Client: The target is a DUF1292 domain-containing protein from Halanaerobium.

Target sequence: MSDGQFWIDEEKKQLVLSDGESESRFYIEDDLIIEGTKYLIIVDSEGDEDTAATVIKIINEGGEELIAPVEDEEEFKKVKHEYTTKG

Starting nanobody, numbered sequentially along the chain: QVQLVESGGGMVQPGGSLRLSCAASGFTFSANSMSWVRRAPGKGPEWVSTISAFTDSTSYADSVKGRFTISRDNAKNTLYLQMNSLKPEDTALYYCARFKIGRNARVEYHWGQGTQVTVSS

Co-folded model of the target and the binder:
């Protein structure tokens, strides 16, 4: 297993993050695609029942897929808006 | 550089109230869920409350539910905890905390130096 990788556990509907020594697992509550970018809405699988939802995006750098936080305020507002109007 | 600076702690009698503040800088505050965590003497960290940036929902540990209220002011980059009906068991160092999933799969927490709350008659 390579350091700093992620994958989807389809059976458990979880995003798995690994650095080669440990794993962090997050339930995938939903996903959406906005202008070609895929976003995941995730919740820590090992947190208490009240763990807050977090949004991340899948990006491509140098031909590799990576995850990244959504840190730009306008981008975050757009994702939040799309998510709240989706249902 | 991420900074979280807690303030508003102090000494109060049982039944009293305090309002804690956490000034945040170095990141987009409005896009981040924020939490309060406390550490009582001789004990490990205990989660107190969270406010979600994405869903705007709030949540509380059973021990504080109904007495504490988390809120935020995104224009001021400030997180708040209103603590009412304080009890001696609320005595602790209170931290505001930020959960982050960084680039390339790293999970990180950031917290400040904490603000002391002492509830004693």
């Amino acid at each position: 297993m390579s350091d700093g990788q992620f994958w989807i556990d389809e059976e458990k509907k979880q995003l798995v993050l690994s650095d080669g020594e440990s794993e962090s697992r997050f339930y995938i509550e939903d996903d959406l695609i906005i202008e070609g970018t895929k976003y995941l809405i995730i919740v820590d699988s090992e947190g208490d029942e009240d763990t807050a939802a977090t949004v991340i995006k899948i990006i491509n750098e140098g031909g590799e897929e990576l995850i990244a936080p959504v840190e730009d305020e306008e981008e975050f507002k757009k994702v939040k808006h799309e998510y709240t109007t989706k249902g | 550089q991420v900074q979280l600076v807690e303030s508003g702690g102090g000494m109060v009698q049982p039944g009293g109230s305090l309002r804690l503040s956490c000034a945040a800088s170095g990141f987009t505050f409005s896009a981040n869920s924020m939490s309060w965590v406390r550490r009582a003497p001789g004990k490990g960290p205990e989660w107190v409350s969270t406010i979600s940036a994405f869903t705007d929902s709030t949540s509380y540990a059973d021990s504080v539910k109904g007495r504490f209220t988390i809120s935020r002011d995104n224009a001021k980059n400030t997180l708040y905890l209103q603590m009412n009906s304080l009890k001696p068991e609320d005595t602790a160092l209170y931290y505001c905390a930020r959960f982050k999933i960084g680039r390339n799969a790293r999970v990180e927490y950031h917290w400040g130096q904490g603000t002391q709350v002492t509830v004693s008659s």

Consultant: All structures and binding outcomes here are computed predictions, and none has been measured.

Client: What does A105Y in the binder's CDR3 do?

Consultant: Predicted affinity is about the same. The alanine rests against target Q5 and L17. Tyrosine keeps both and reaches target G4, F6, L66 and I67, while binder R106 picks up target D19. The wider footprint brings no clear benefit, so the starting design remains the template, the best design so far on which each mutant is built.

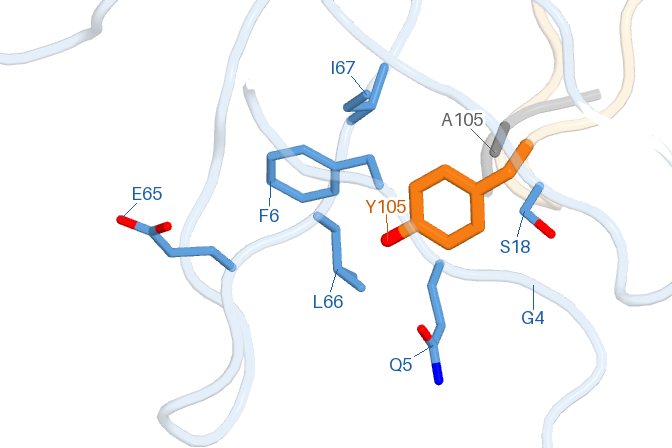
A105Y beside target G4, Q5, F6, L66 and I67, with the old side chain gray, the new one orange and target residues blue. Throughout, dashed lines are the polar contacts of just the one model drawn; the text follows the consensus of the predictions, so the two can differ.

Client: How about F54Y, in CDR2?

Consultant: That mutant is predicted to bind worse. The phenylalanine sits in a largely hydrophobic patch formed by target I41, V55, F76, V79, K80 and Y83. The tyrosine version cannot be placed reliably, so I can only infer that burying a polar hydroxyl there is costly.

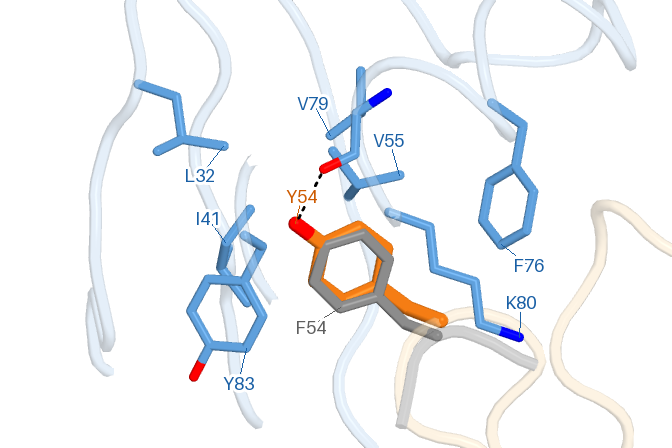
F54Y among target I41, V55, F76, V79, K80 and Y83.

Client: And S30W, in CDR1?

Consultant: The calculation disfavors it. Serine hydrogen-bonds to E73 on a target helix. There is no trustworthy pose with tryptophan, but such a large ring may be hard to fit where a small hydroxyl meets the target.

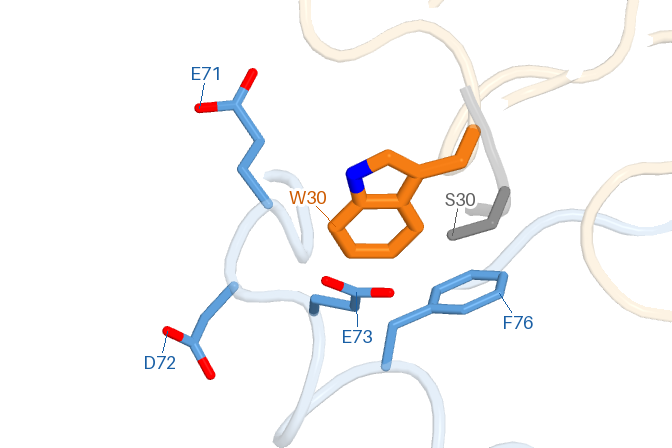
S30W near target E71, D72, E73 and F76.

Client: What happens with I101Y in CDR3?

Consultant: It is expected to reduce affinity. Isoleucine lies against L17, F26 and I56, hydrophobic residues on the target's strands. The mutant's binding geometry is uncertain; plausibly, this surface has too little room for a long aromatic side chain.

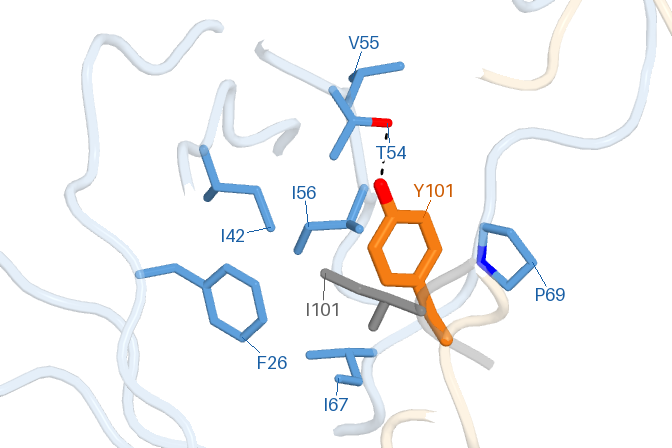
I101Y with target F26, I42, I56, I67 and P69.

Client: Back in CDR2, how does F54L fare?

Consultant: This edit is expected to enhance affinity, and the mutant becomes the template. Leucine retains target I41, V55, K80 and Y83 but gives up F76 and V79, and binder S30 loses its hydrogen bond to target E73. Those losses do not explain a gain. Taken with the tyrosine result, it suggests that the patch suits a smaller, fully nonpolar side chain.

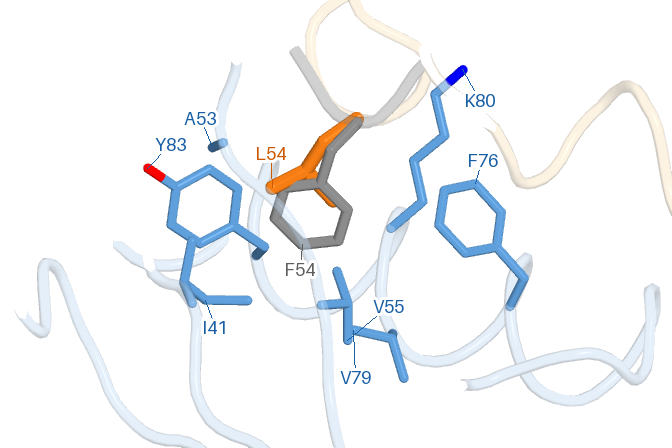
F54L among target I41, V55, F76, K80 and Y83.

Client: With L54 in place, what does A105Y do?

Consultant: The calculation is essentially indifferent. Here the alanine touches target L17 and I67. Tyrosine adds G4, Q5 and F6, plus a hydrogen bond to the I67 backbone. However, binder K100, I101 and R103 lose contact with target P69, I56 and A68, respectively. Local gains may be offset along the loop, and the template keeps alanine.

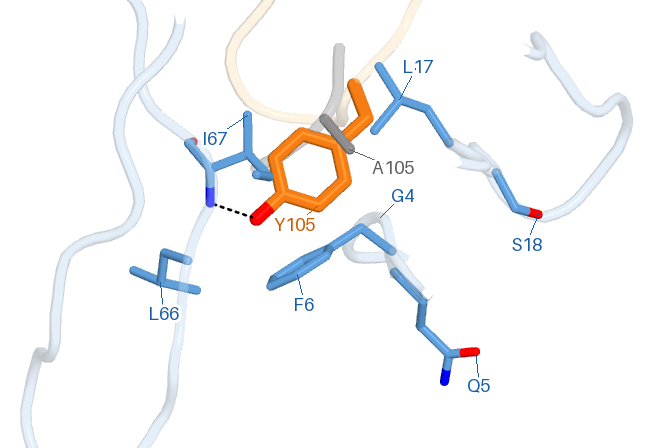
A105Y beside target G4, Q5, F6, L17 and I67.

Client: What about I101P?

Consultant: It is predicted to bind far worse. The template's isoleucine meets target L17, F26 and I56, whereas the proline mutant has no dependable placement. Proline restricts the backbone and removes its amide hydrogen, which at this position could distort CDR3.

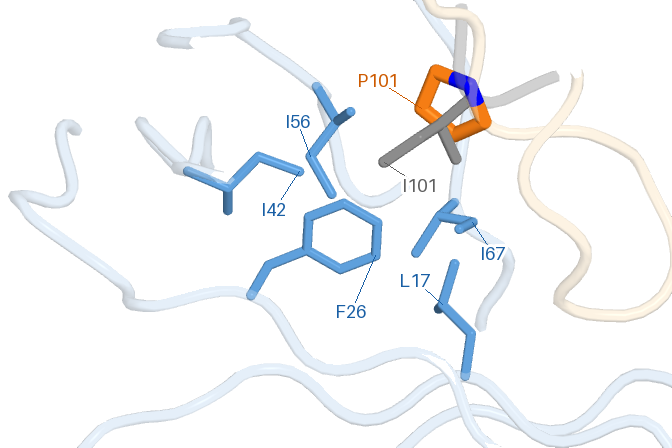
I101P with target L17, F26, I42, I56 and I67.

Client: How does A31M in CDR1 compare with the template?

Consultant: It is disfavored. Alanine touches target F76, and methionine extends to E71, D72 and E73 as well. Binder S52, T55 and V107 also gain contacts. But binder T28 loses both its hydrogen bond to the target E71 backbone and its contact with E73, and binder A53 comes off target F76. The longer side chain appears to displace useful neighbors.

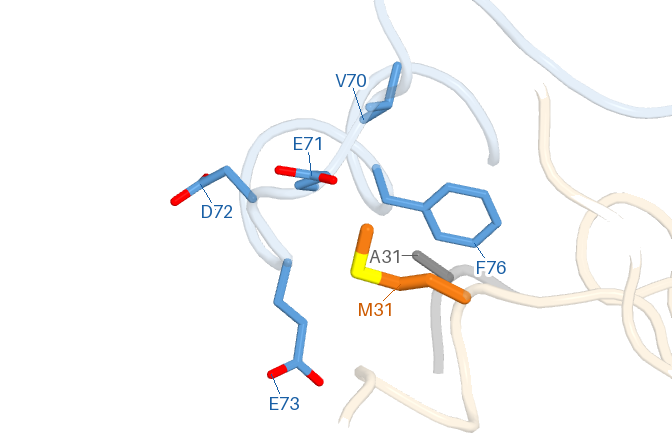
A31M near target E71, D72, E73 and F76.

Client: And S52F+A105M, which edits CDR2 and CDR3 together?

Consultant: The pair is expected to reduce affinity sharply. In the template, binder S52 only grazes target A52, and binder A105 touches target L17 and I67. Both edits add hydrophobic bulk, but no reliable complex emerges to show where it goes. Neither appears alone, so I cannot assign the loss to one of them.

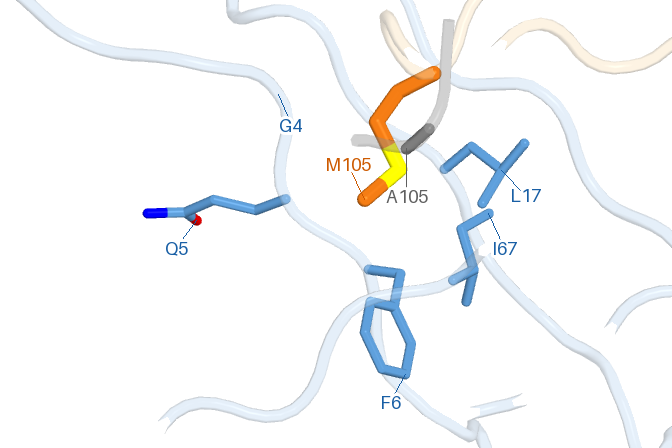
The A105M edit of the pair, with target G4, Q5, F6, L17 and I67.

Client: What does I101Y do on the L54 template?

Consultant: The calculation strongly disfavors it. Once more, isoleucine's packing against target L17, F26 and I56 gives way to an unresolved pose. Tyrosine is disfavored with either phenylalanine or leucine at binder position 54, which points to a local problem of fit.

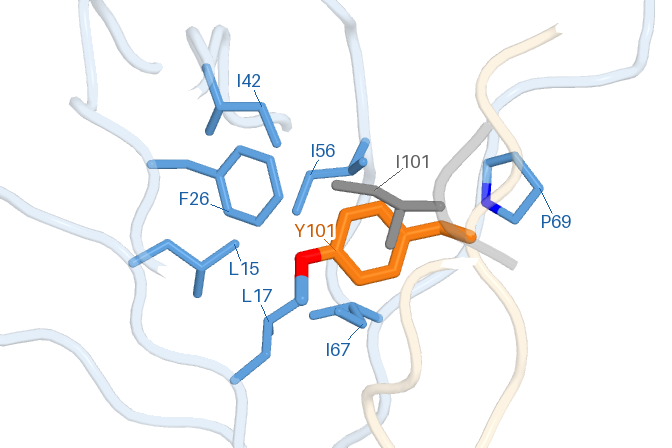
I101Y with target L15, L17, F26, I42 and I56.

Client: Further along CDR3, what about R106G?

Consultant: That mutant is predicted to bind worse. The arginine forms a salt bridge with D3 near the target's N-terminus. Glycine makes no consistent contact, and binder R103 also loses target A68. The missing charge pair could account for this, as could the extra flexibility that glycine gives a loop.

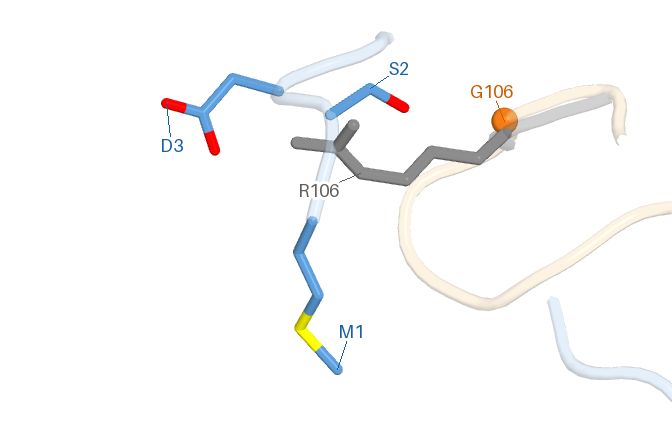
R106G near target M1, S2 and D3.

Client: What comes of S33N+G102P, in CDR1 and CDR3?

Consultant: Together they are predicted to bind better, and both enter the template. Serine only brushes target A52 and A53, while the longer asparagine rests on A52 and hydrogen-bonds to the A53 backbone. Proline, like the glycine before it, scarcely reaches target I67 and P69, though it may stiffen the loop. Elsewhere, binder R106 trades its salt bridge with target D3 for contact with D19, and binder W47 leaves target D50. The new hydrogen bond and a stiffer loop are both plausible reasons, but this mutant cannot separate them.

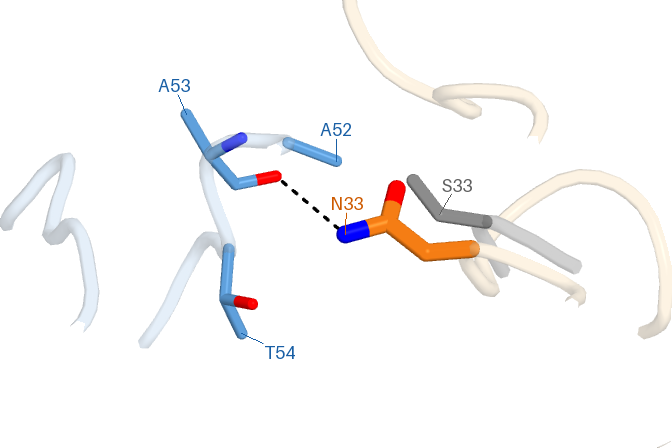
The S33N edit of the pair, with target A52, A53 and T54.

Client: On that template, how does A105V do?

Consultant: Valine is expected to reduce affinity. The alanine now touches only target G4. Valine adds Q5, L17 and I67, but the backbone hydrogen bond between binder N104 and target G4 disappears. Since the larger tyrosine is tolerated on earlier templates, size alone is an unlikely cause. Valine's branching close to the backbone may disturb this part of the loop.

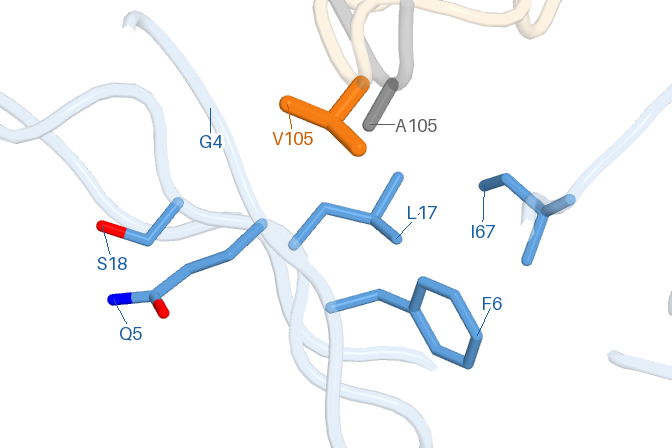
A105V beside target G4, Q5, L17 and I67.

Client: What is the prediction for S30R?

Consultant: It is heavily disfavored. Serine at this stage makes only glancing contact with target E73 and F76. Arginine forms a salt bridge with E73, but also presses against target K77, bringing positive charges together. Repulsion may outweigh the bridge, and since tryptophan is also disfavored here, bulk may contribute.

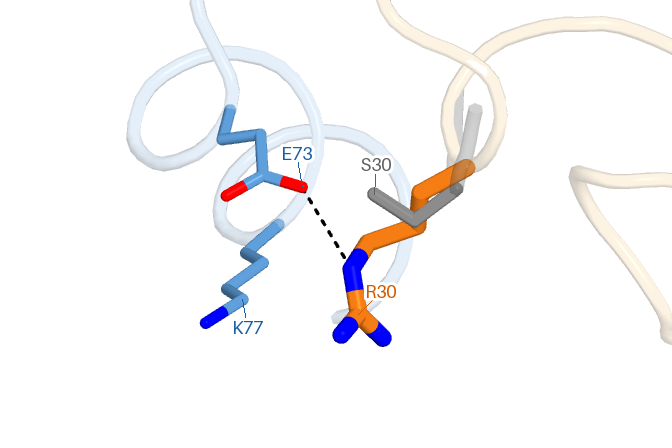
S30R with target E73 and K77.

Client: And N33W?

Consultant: A large drop in affinity is expected. Tryptophan replaces the compact amide that sits against target A52 and bonds to the backbone of target A53. The mutant's pose is too uncertain to read, but crowding and loss of that bond are reasonable guesses.

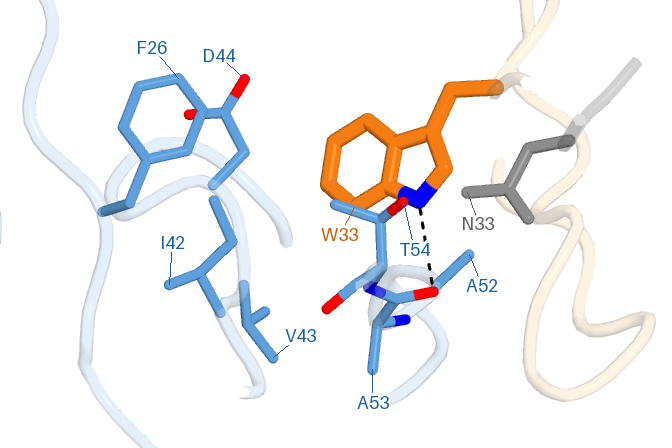
N33W near target F26, D44, A52, A53 and T54.

Client: How does I101V turn out?

Consultant: The calculation favors it, and it becomes the template. Isoleucine contacts target L17, F26 and I56; with valine, the pose shifts and the residue lies against P69. Binder P102 now covers target F26, I42 and I56. Binder K100 switches its salt bridge from target E71 to D44, and binder T28 gains packing against E71. Meanwhile, binder F99 leaves target F26, and binder R103 loses its bridge to target E61. Removing a single carbon seems to let CDR3 settle differently, so the benefit may belong to the whole rearrangement.

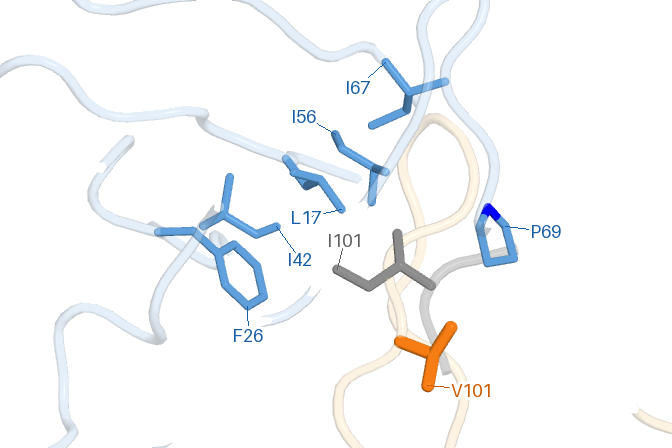
I101V with target L17, F26, I42, I56 and P69.

Client: What about P102T next door?

Consultant: Predicted binding is roughly unchanged, so proline stays. Its packing against target F26, I42 and I56 is lost, and threonine only skims I67 and P69. Binder K100 moves from target D44 to P69, and binder T28 loses its packing against target E71. In return, binder F99 regains target F26 and binder S59 touches target D50. These exchanges may cancel, which suggests that proline is not essential here.

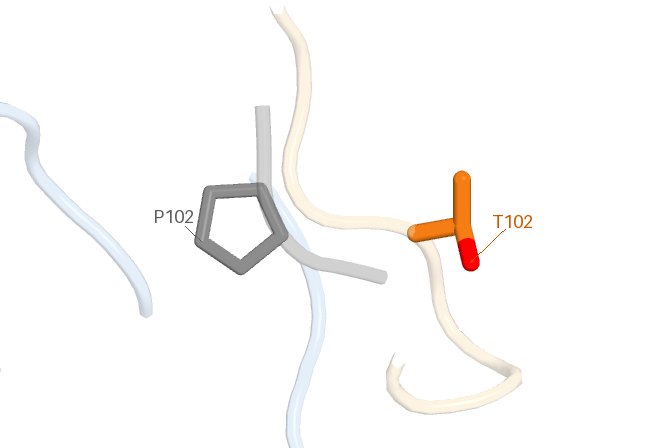
P102T, with the old binder laid onto the new pose and no target residue close enough to be drawn.

Client: Which design is best overall?

Consultant: The one carrying S33N+F54L+I101V+G102P. It is predicted to bind far better than the starting nanobody, and its interface is modelled with confidence.

Its sequence: QVQLVESGGGMVQPGGSLRLSCAASGFTFSANNMSWVRRAPGKGPEWVSTISALTDSTSYADSVKGRFTISRDNAKNTLYLQMNSLKPEDTALYYCARFKVPRNARVEYHWGQGTQVTVSS

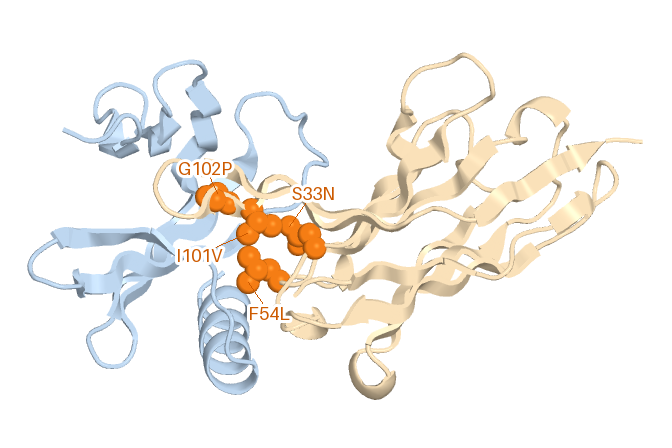
The whole final complex, with the target pale blue, the binder pale orange and the side chains that differ from the start as orange spheres.

Client: So what does this target want from a binder?

Consultant: The predictions favor compact nonpolar side chains on its hydrophobic surfaces. In CDR2, leucine at 54 is preferred to phenylalanine or tyrosine in the patch around target I41, V55, F76 and Y83, with binder A31 and A53 also against F76. In CDR3, valine is favored at 101, against target P69, while binder P102 covers target F26, I42 and I56, although threonine at 102 does about as well.

Polar contacts surround this packing. Binder T28 and N33 hydrogen-bond to the target backbone at E71 and A53, and binder N104 does so at I67, though the gain with N33 is seen only alongside G102P. Binder D56, K100 and R103 pair with the opposite charges of target K80, D44 and E71.

The calculation disfavors the large replacements tried at binder positions 30, 31 and 33, tyrosine or proline at 101, valine at 105, glycine at 106, and S52F+A105M. Alanine suffices at 105. Touching more of the target is not enough to improve predicted affinity, especially when the new side chain costs its neighbors a hydrogen bond or lands beside a like charge.